Engineer: The target is a bacterial HepT-like domain-containing protein, and the site is a mostly helical surface with adjoining loops.

Target sequence: MNGAVQRLRAEVQSDRRAIDALVAELRELGLGPAASAGDLARAAVALHHAYSAFESIMLRVARQLEGEPPDGPDWHLTLLESMGLALEGIRDPLWSSRVIAGLRRLMAFRHFFRHAYTVPLDGERLSELREGLLEIHAIASEDLDHLDAFLQALAEPPGSSSD

Starting minibinder, 89 residues: MSKKLEKLLKIVEDYFKSLGIDFDDEFYSAFKQYLAGKDLSDKDKYSIFLFVVHAILDDIYYDSNGDEYREKADAVEREILKELDEEED

In silico complex, binder last:
Amino acid sequence: MNGAVQRLRAEVQSDRRAIDALVAELRELGLGPAASAGDLARAAVALHHAYSAFESIMLRVARQLEGEPPDGPDWHLTLLESMGLALEGIRDPLWSSRVIAGLRRLMAFRHFFRHAYTVPLDGERLSELREGLLEIHAIASEDLDHLDAFLQALAEPPGSSSD
Amino acid sequence: MSKKLEKLLKIVEDYFKSLGIDFDDEFYSAFKQYLAGKDLSDKDKYSIFLFVVHAILDDIYYDSNGDEYREKADAVEREILKELDEEED
Repeated sequence: MNGAVQRLRAEVQSDRRAIDALVAELRELGLGPAASAGDLARAAVALHHAYSAFESIMLRVARQLEGEPPDGPDWHLTLLESMGLALEGIRDPLWSSRVIAGLRRLMAFRHFFRHAYTVPLDGERLSELREGLLEIHAIASEDLDHLDAFLQALAEPPGSSSD
Repeated sequence: MSKKLEKLLKIVEDYFKSLGIDFDDEFYSAFKQYLAGKDLSDKDKYSIFLFVVHAILDDIYYDSNGDEYREKADAVEREILKELDEEED
């Protein structure tokens, strides 16, 4: 029991570090009119990887705290929306409403990304997506701090905490 | 198409085949379309190559449960990176 919760904490922190690294990479990329095709490709992959890391966190939370993750044709959206809800006796909402909204925009980019190999990448759109991710990144970090505090308390036996 | 790119495409094609995915003309056309640009550095070619690989795998595994796309993409990326690290010139 405690081992599984501690593993979840470690895995979430690993995904969180990946997101931080991707955000740092995205900040350094030039996406203006002089952006190379390589810079656009790097940005597209980084945005997609950042969304994938957020989704990985949500899947880990669902599997470990809630049981079976959602399935079926709309499971990506179902998963994301569920993370904005309190689940009585299980957990508070994972994401604040601003983070939910930002992740929904990145999910829409994932639909485009899946077919992007057939059309040219758009630097203006990628720049807008980057700004959206940067906007929610600090808020998501605070939400993840809240999750980690909850998981820490969950891993401790009742009455063992000094604070 | 350069010898290095042909090796990378072979790695991806073999990996897709191991997953039961046929590497069709549309996939080849995507790589050619994005790699046709003049004055692309090797870093740019690698970045574009990875972009196309990730886009195709995400499309194929989008409806799969869990993180199956990410596992497949990470696996093939590791094979690509091994090949790039072994190339000196």

Analyst: All structures and outcomes here are computed, not measured. The binder's third helix lies along the site: F51 packs among target A41, V45, F113 and L121, while D58 and D59 form salt bridges with target R110 and R114.

Engineer: Tell me what binder edit R70→Y does to affinity.

Analyst: It sharply lowers predicted affinity. R70, in helix 4, pairs with target D15, a salt bridge tyrosine cannot make. No reliable pose emerges, and the start remains the running best.

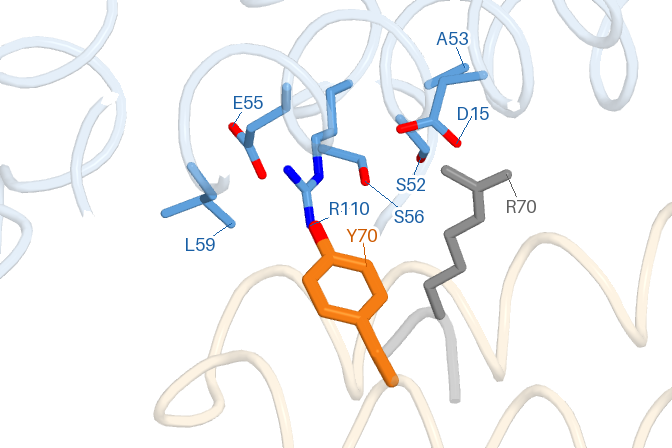
R70→Y overlaid on the earlier pose near target D15, with the old side chain gray, the new orange and target residues blue. Each close-up shows one of several predicted models, with close polar atoms joined by dashes; only those that persist from model to model count as bonds in the text.

Engineer: Does A30→K + I48→W + G66→F improve affinity?

Analyst: No, predicted affinity is about steady, so these are dropped. F66 reaches target S52, S56 and L59, but K30 loses target Y117 and W48 keeps only target A41. Gains and losses may cancel.

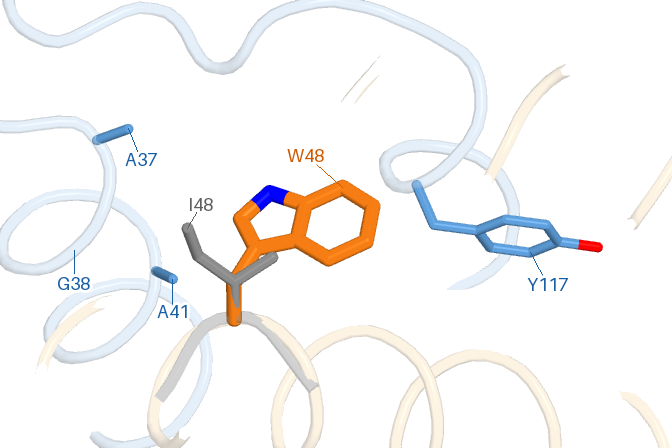
I48→W beside target A37, G38 and A41.

Engineer: Is binding preserved, improved or reduced following L40→Y?

Analyst: Improved, in the prediction. The loop leucine only grazes target A37, whereas the larger tyrosine rests against it, probably burying more surface. Binder F51 and V52 also gain target Y117. This becomes the running best.

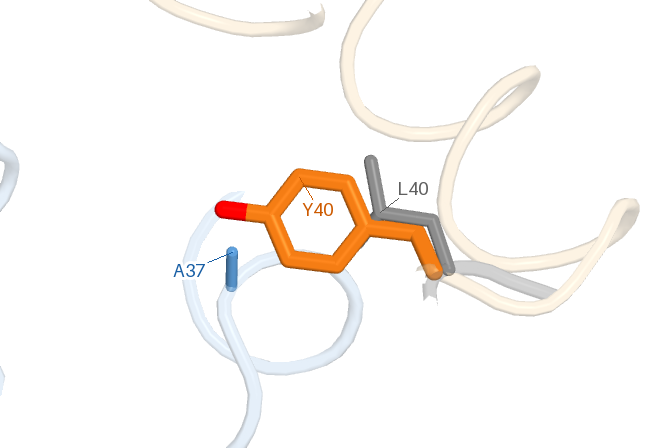
L40→Y beside target A37.

Engineer: Is binding better after K43→N + I48→V + A55→P, or not?

Analyst: Not. It's predicted to be far worse, with no dependable pose. A55 sits against target F113, R114 and Y117, and proline may disrupt helix 3 there, though its effect isn't isolated.

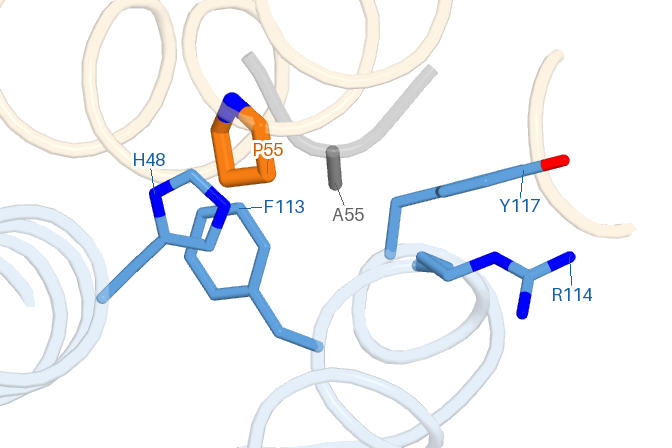
A55→P overlaid on the earlier pose near target F113, R114 and Y117.

Engineer: What happens to binding in the E77→I variant?

Analyst: It's expected to fall steeply, and the pose is uncertain. E77, in helix 4, has no lasting target contact here, so the contacts don't explain this.

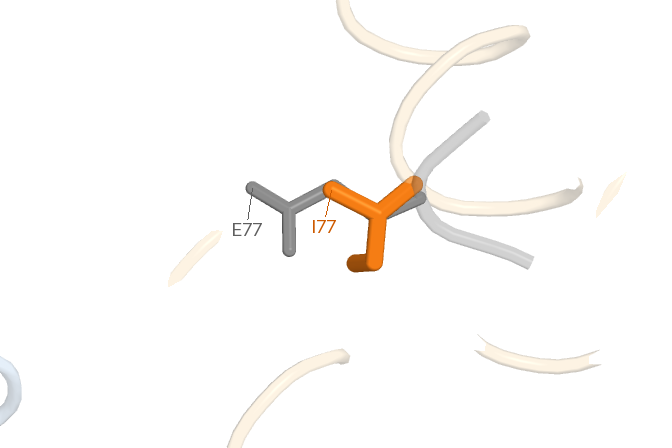
E77→I, with no target residue close enough to draw.

Engineer: Does E26→Y + D59→S + R70→N weaken binding?

Analyst: Yes, it's predicted to, with no trustworthy pose. Serine cannot keep D59's salt bridge to target R114, and asparagine may fall short of target S52, R70's hydrogen-bond partner. Either could contribute.

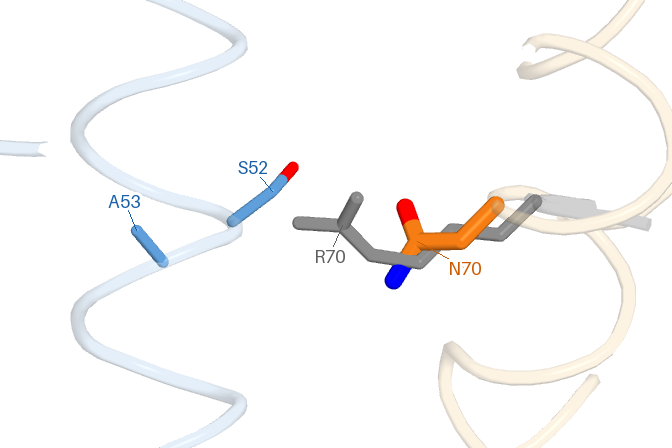
R70→N near target S52 and A53.

Engineer: Tell me what E26→S does to affinity.

Analyst: It leaves computed affinity about unchanged and isn't kept. Neither side chain at this helix 2 position steadily touches the target.

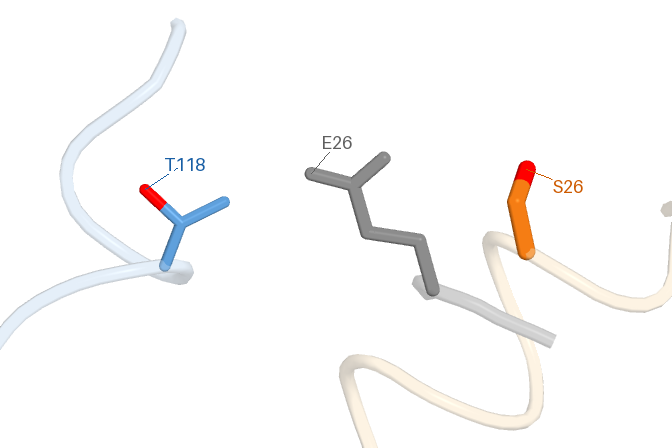
E26→S near target T118.

Engineer: Does S47→Y + N65→D + G66→P improve affinity?

Analyst: Yes, predicted affinity improves, making this the running best. Y47 gives up serine's hydrogen bond to target R42 but still lies against it and G38. P66 packs against target L59 and W75, where glycine offers little, and may stiffen the start of helix 4. D65 makes no steady contact. No single edit can take the credit.

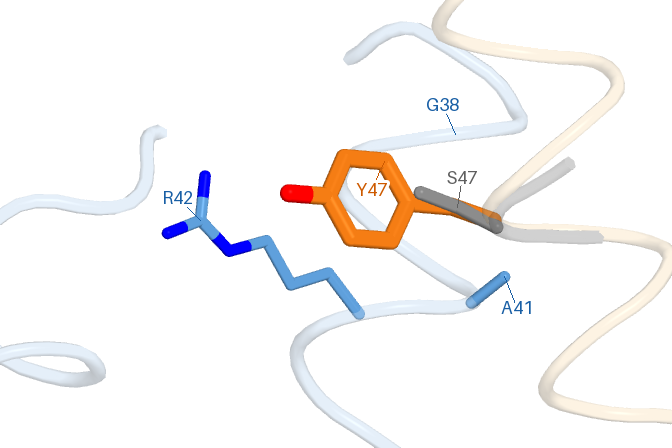
S47→Y beside target G38, A41 and R42.

Engineer: Is binding preserved, improved or reduced following Y40→R + Y47→D + D63→N?

Analyst: Greatly reduced in the model, which cannot place the binder confidently. Charges replace the rings covering target A37, G38 and R42, and neutral asparagine cannot keep D63's salt bridges to target R110 and R114.

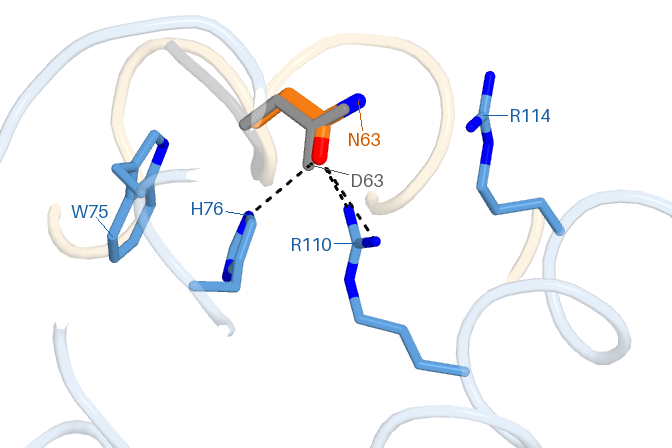
D63→N near target W75, H76, R110 and R114.

Engineer: On this running best, is binding better after E77→I, or not?

Analyst: Not. Again it's predicted to be far worse. Here E77 hydrogen-bonds to target H49 and isoleucine doesn't. Since the edit also hurts when that bond is absent, this is at most a partial explanation.

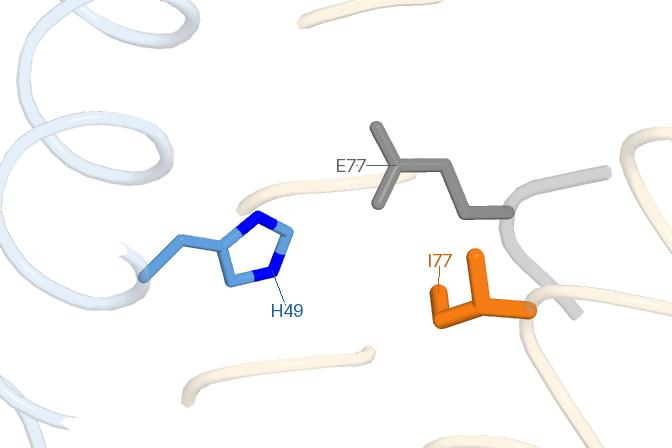
E77→I near target H49.

Engineer: What happens to binding in the H54→N + D63→M + D67→E variant?

Analyst: It's predicted to go down. N54 loses packing with target H49. M63 keeps a backbone hydrogen bond to target W75 but loses polar links to H76, R110 and R114. E67 still pairs with target R63, so the other two edits seem likelier causes.

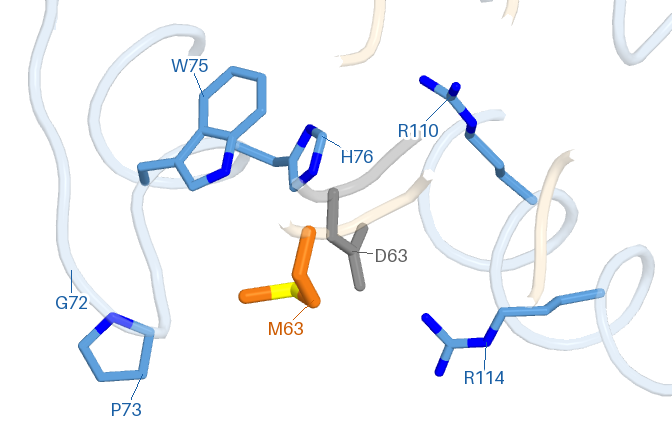
D63→M near target W75, H76, R110 and R114.

Engineer: Does L81→K weaken binding?

Analyst: No, it strengthens predicted binding and joins the running best. Neither residue at this helix 4 position holds a target contact, so the effect is probably indirect. Elsewhere, binder D44 gains a hydrogen bond to target G38's backbone, and D59 a salt bridge to target R114.

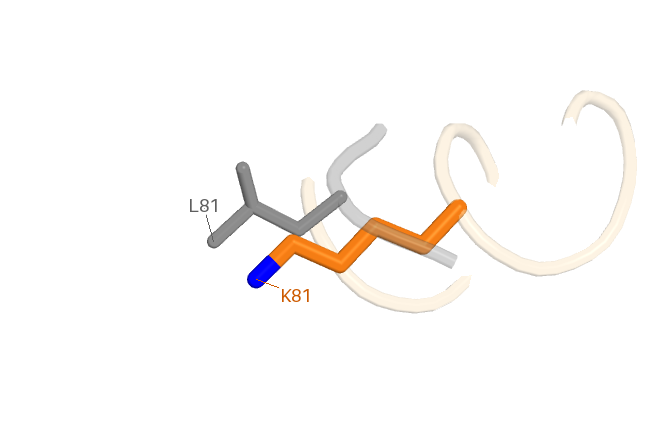
L81→K, with no target residue close enough to draw.

Engineer: Tell me what I48→E + A55→E + D65→E does to affinity.

Analyst: It lowers modelled affinity greatly, and the pose shifts. Binder E48 loses target A37, and binder E55 trades target F113 and Y117 for a hydrogen bond to H48. Charge probably suits these nonpolar patches poorly. Position 65 also swaps its salt bridge with target R63 for a place near like-charged D71.

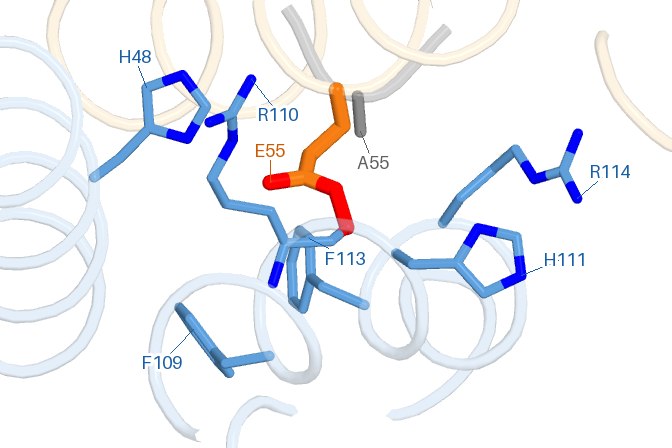
A55→E near target H48 and F113, with the old binder overlaid on the new pose.

Engineer: Does D44→L + Y62→H + D63→L improve affinity?

Analyst: No, predicted affinity drops steeply, leaving the pose unresolved. Leucine cannot reproduce D44's hydrogen bonds to target S36 and G38, and histidine may cover target H76, R110 and R114 less well than Y62.

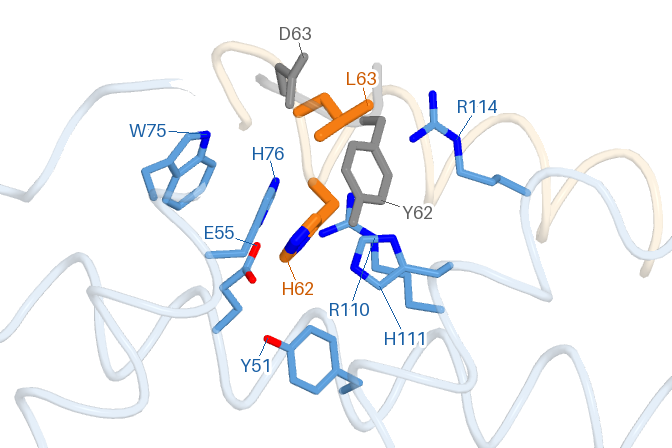
Y62→H + D63→L overlaid on the earlier pose near target W75, H76, R110 and R114.

Engineer: Is binding preserved, improved or reduced following Y62→E?

Analyst: Reduced, by prediction. This loop glutamate gains a salt bridge to target R114, but binder D59 loses its own, and the ring's packing against target H76 and R110 disappears. Added charge apparently doesn't replace aromatic surface.

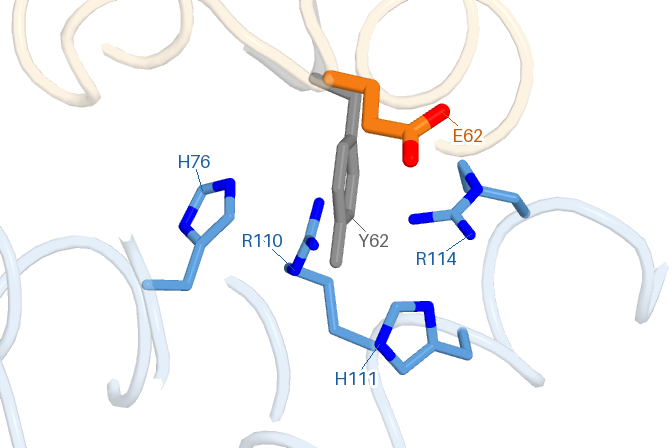
Y62→E beside target H76, R110 and R114.

Engineer: Is binding better after R70→Y on the present running best, or not?

Analyst: Not. It's computed to be far worse. Arginine pairs with target D15 and hydrogen-bonds to S56, while tyrosine meets target E55, L59 and W75 in a shifted pose. The long, charged side chain may help position helix 4.

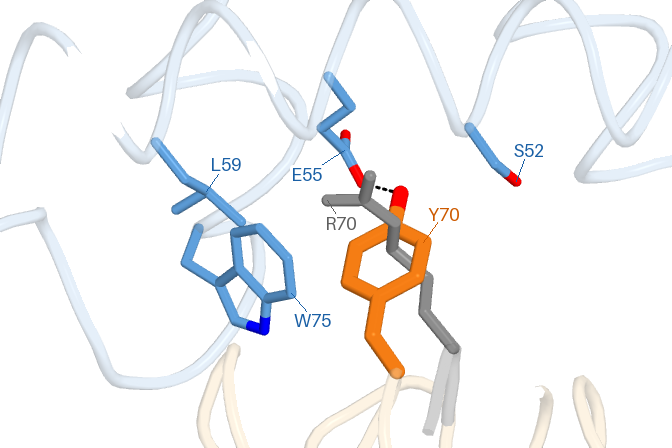
R70→Y near target E55, L59 and W75, with the old binder overlaid on the new pose.

Engineer: What happens to binding in the D67→L variant?

Analyst: It's expected to drop a lot. D67, in helix 4, hydrogen-bonds to target S56 and pairs with R60. Leucine merely rests against S56, suggesting this spot favors an acid.

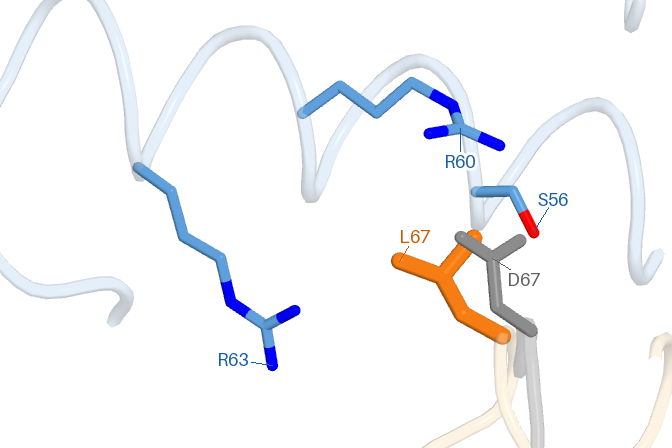
D67→L beside target S56, R60 and R63.

Engineer: Does D58→S weaken binding?

Analyst: Yes, predicted binding weakens. Serine keeps the hydrogen bond to target H48 but loses the salt bridge to R110, and binder Y62 rearranges. The charge seems to matter.

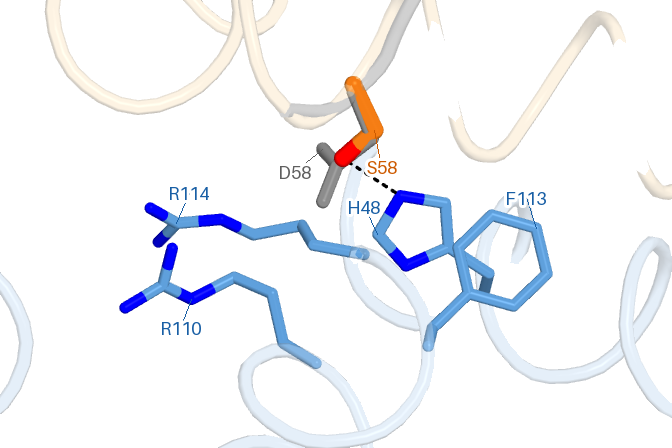
D58→S beside target H48, R110 and F113.

Engineer: Which design is best overall?

Analyst: The one carrying L40→Y + S47→Y + N65→D + G66→P + L81→K. It is predicted to bind far better than the start, with a confidently modelled interface.

Its sequence: MSKKLEKLLKIVEDYFKSLGIDFDDEFYSAFKQYLAGKDYSDKDKYYIFLFVVHAILDDIYYDSDPDEYREKADAVEREIKKELDEEED

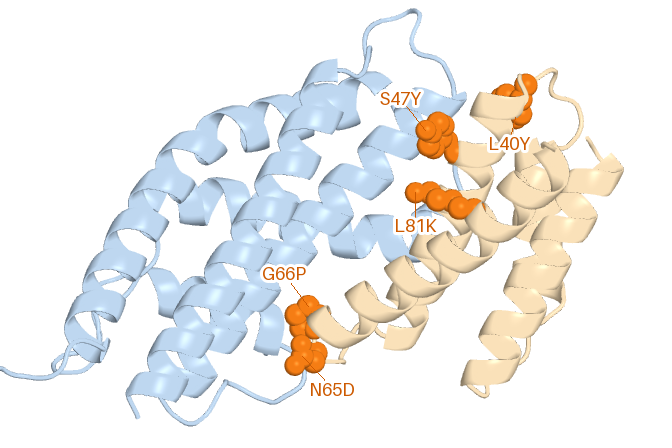
The final complex, target pale blue and binder pale orange, with side chains that differ from the start as orange spheres.

Engineer: What does this target want from a binder?

Analyst: The predictions favor a nonpolar face on helix 3: I48 against target A37, F51 against target V45, F113 and L121, and a small A55 against target F113 and Y117. They favor aromatic rings at binder positions 40 and 62, while Y47 and P66 have support only as part of a group.

Around that core, they favor matched charges: binder D58, D59 and D67 opposite target R110, R114 and R60, and binder R70 opposite target D15. Binder E77 and K81 are preferred too, for reasons the contacts leave unclear. The predictions argue against removing those charges or trading Y62's ring for an acid and, from combined edits only, against putting proline or acids into the nonpolar face.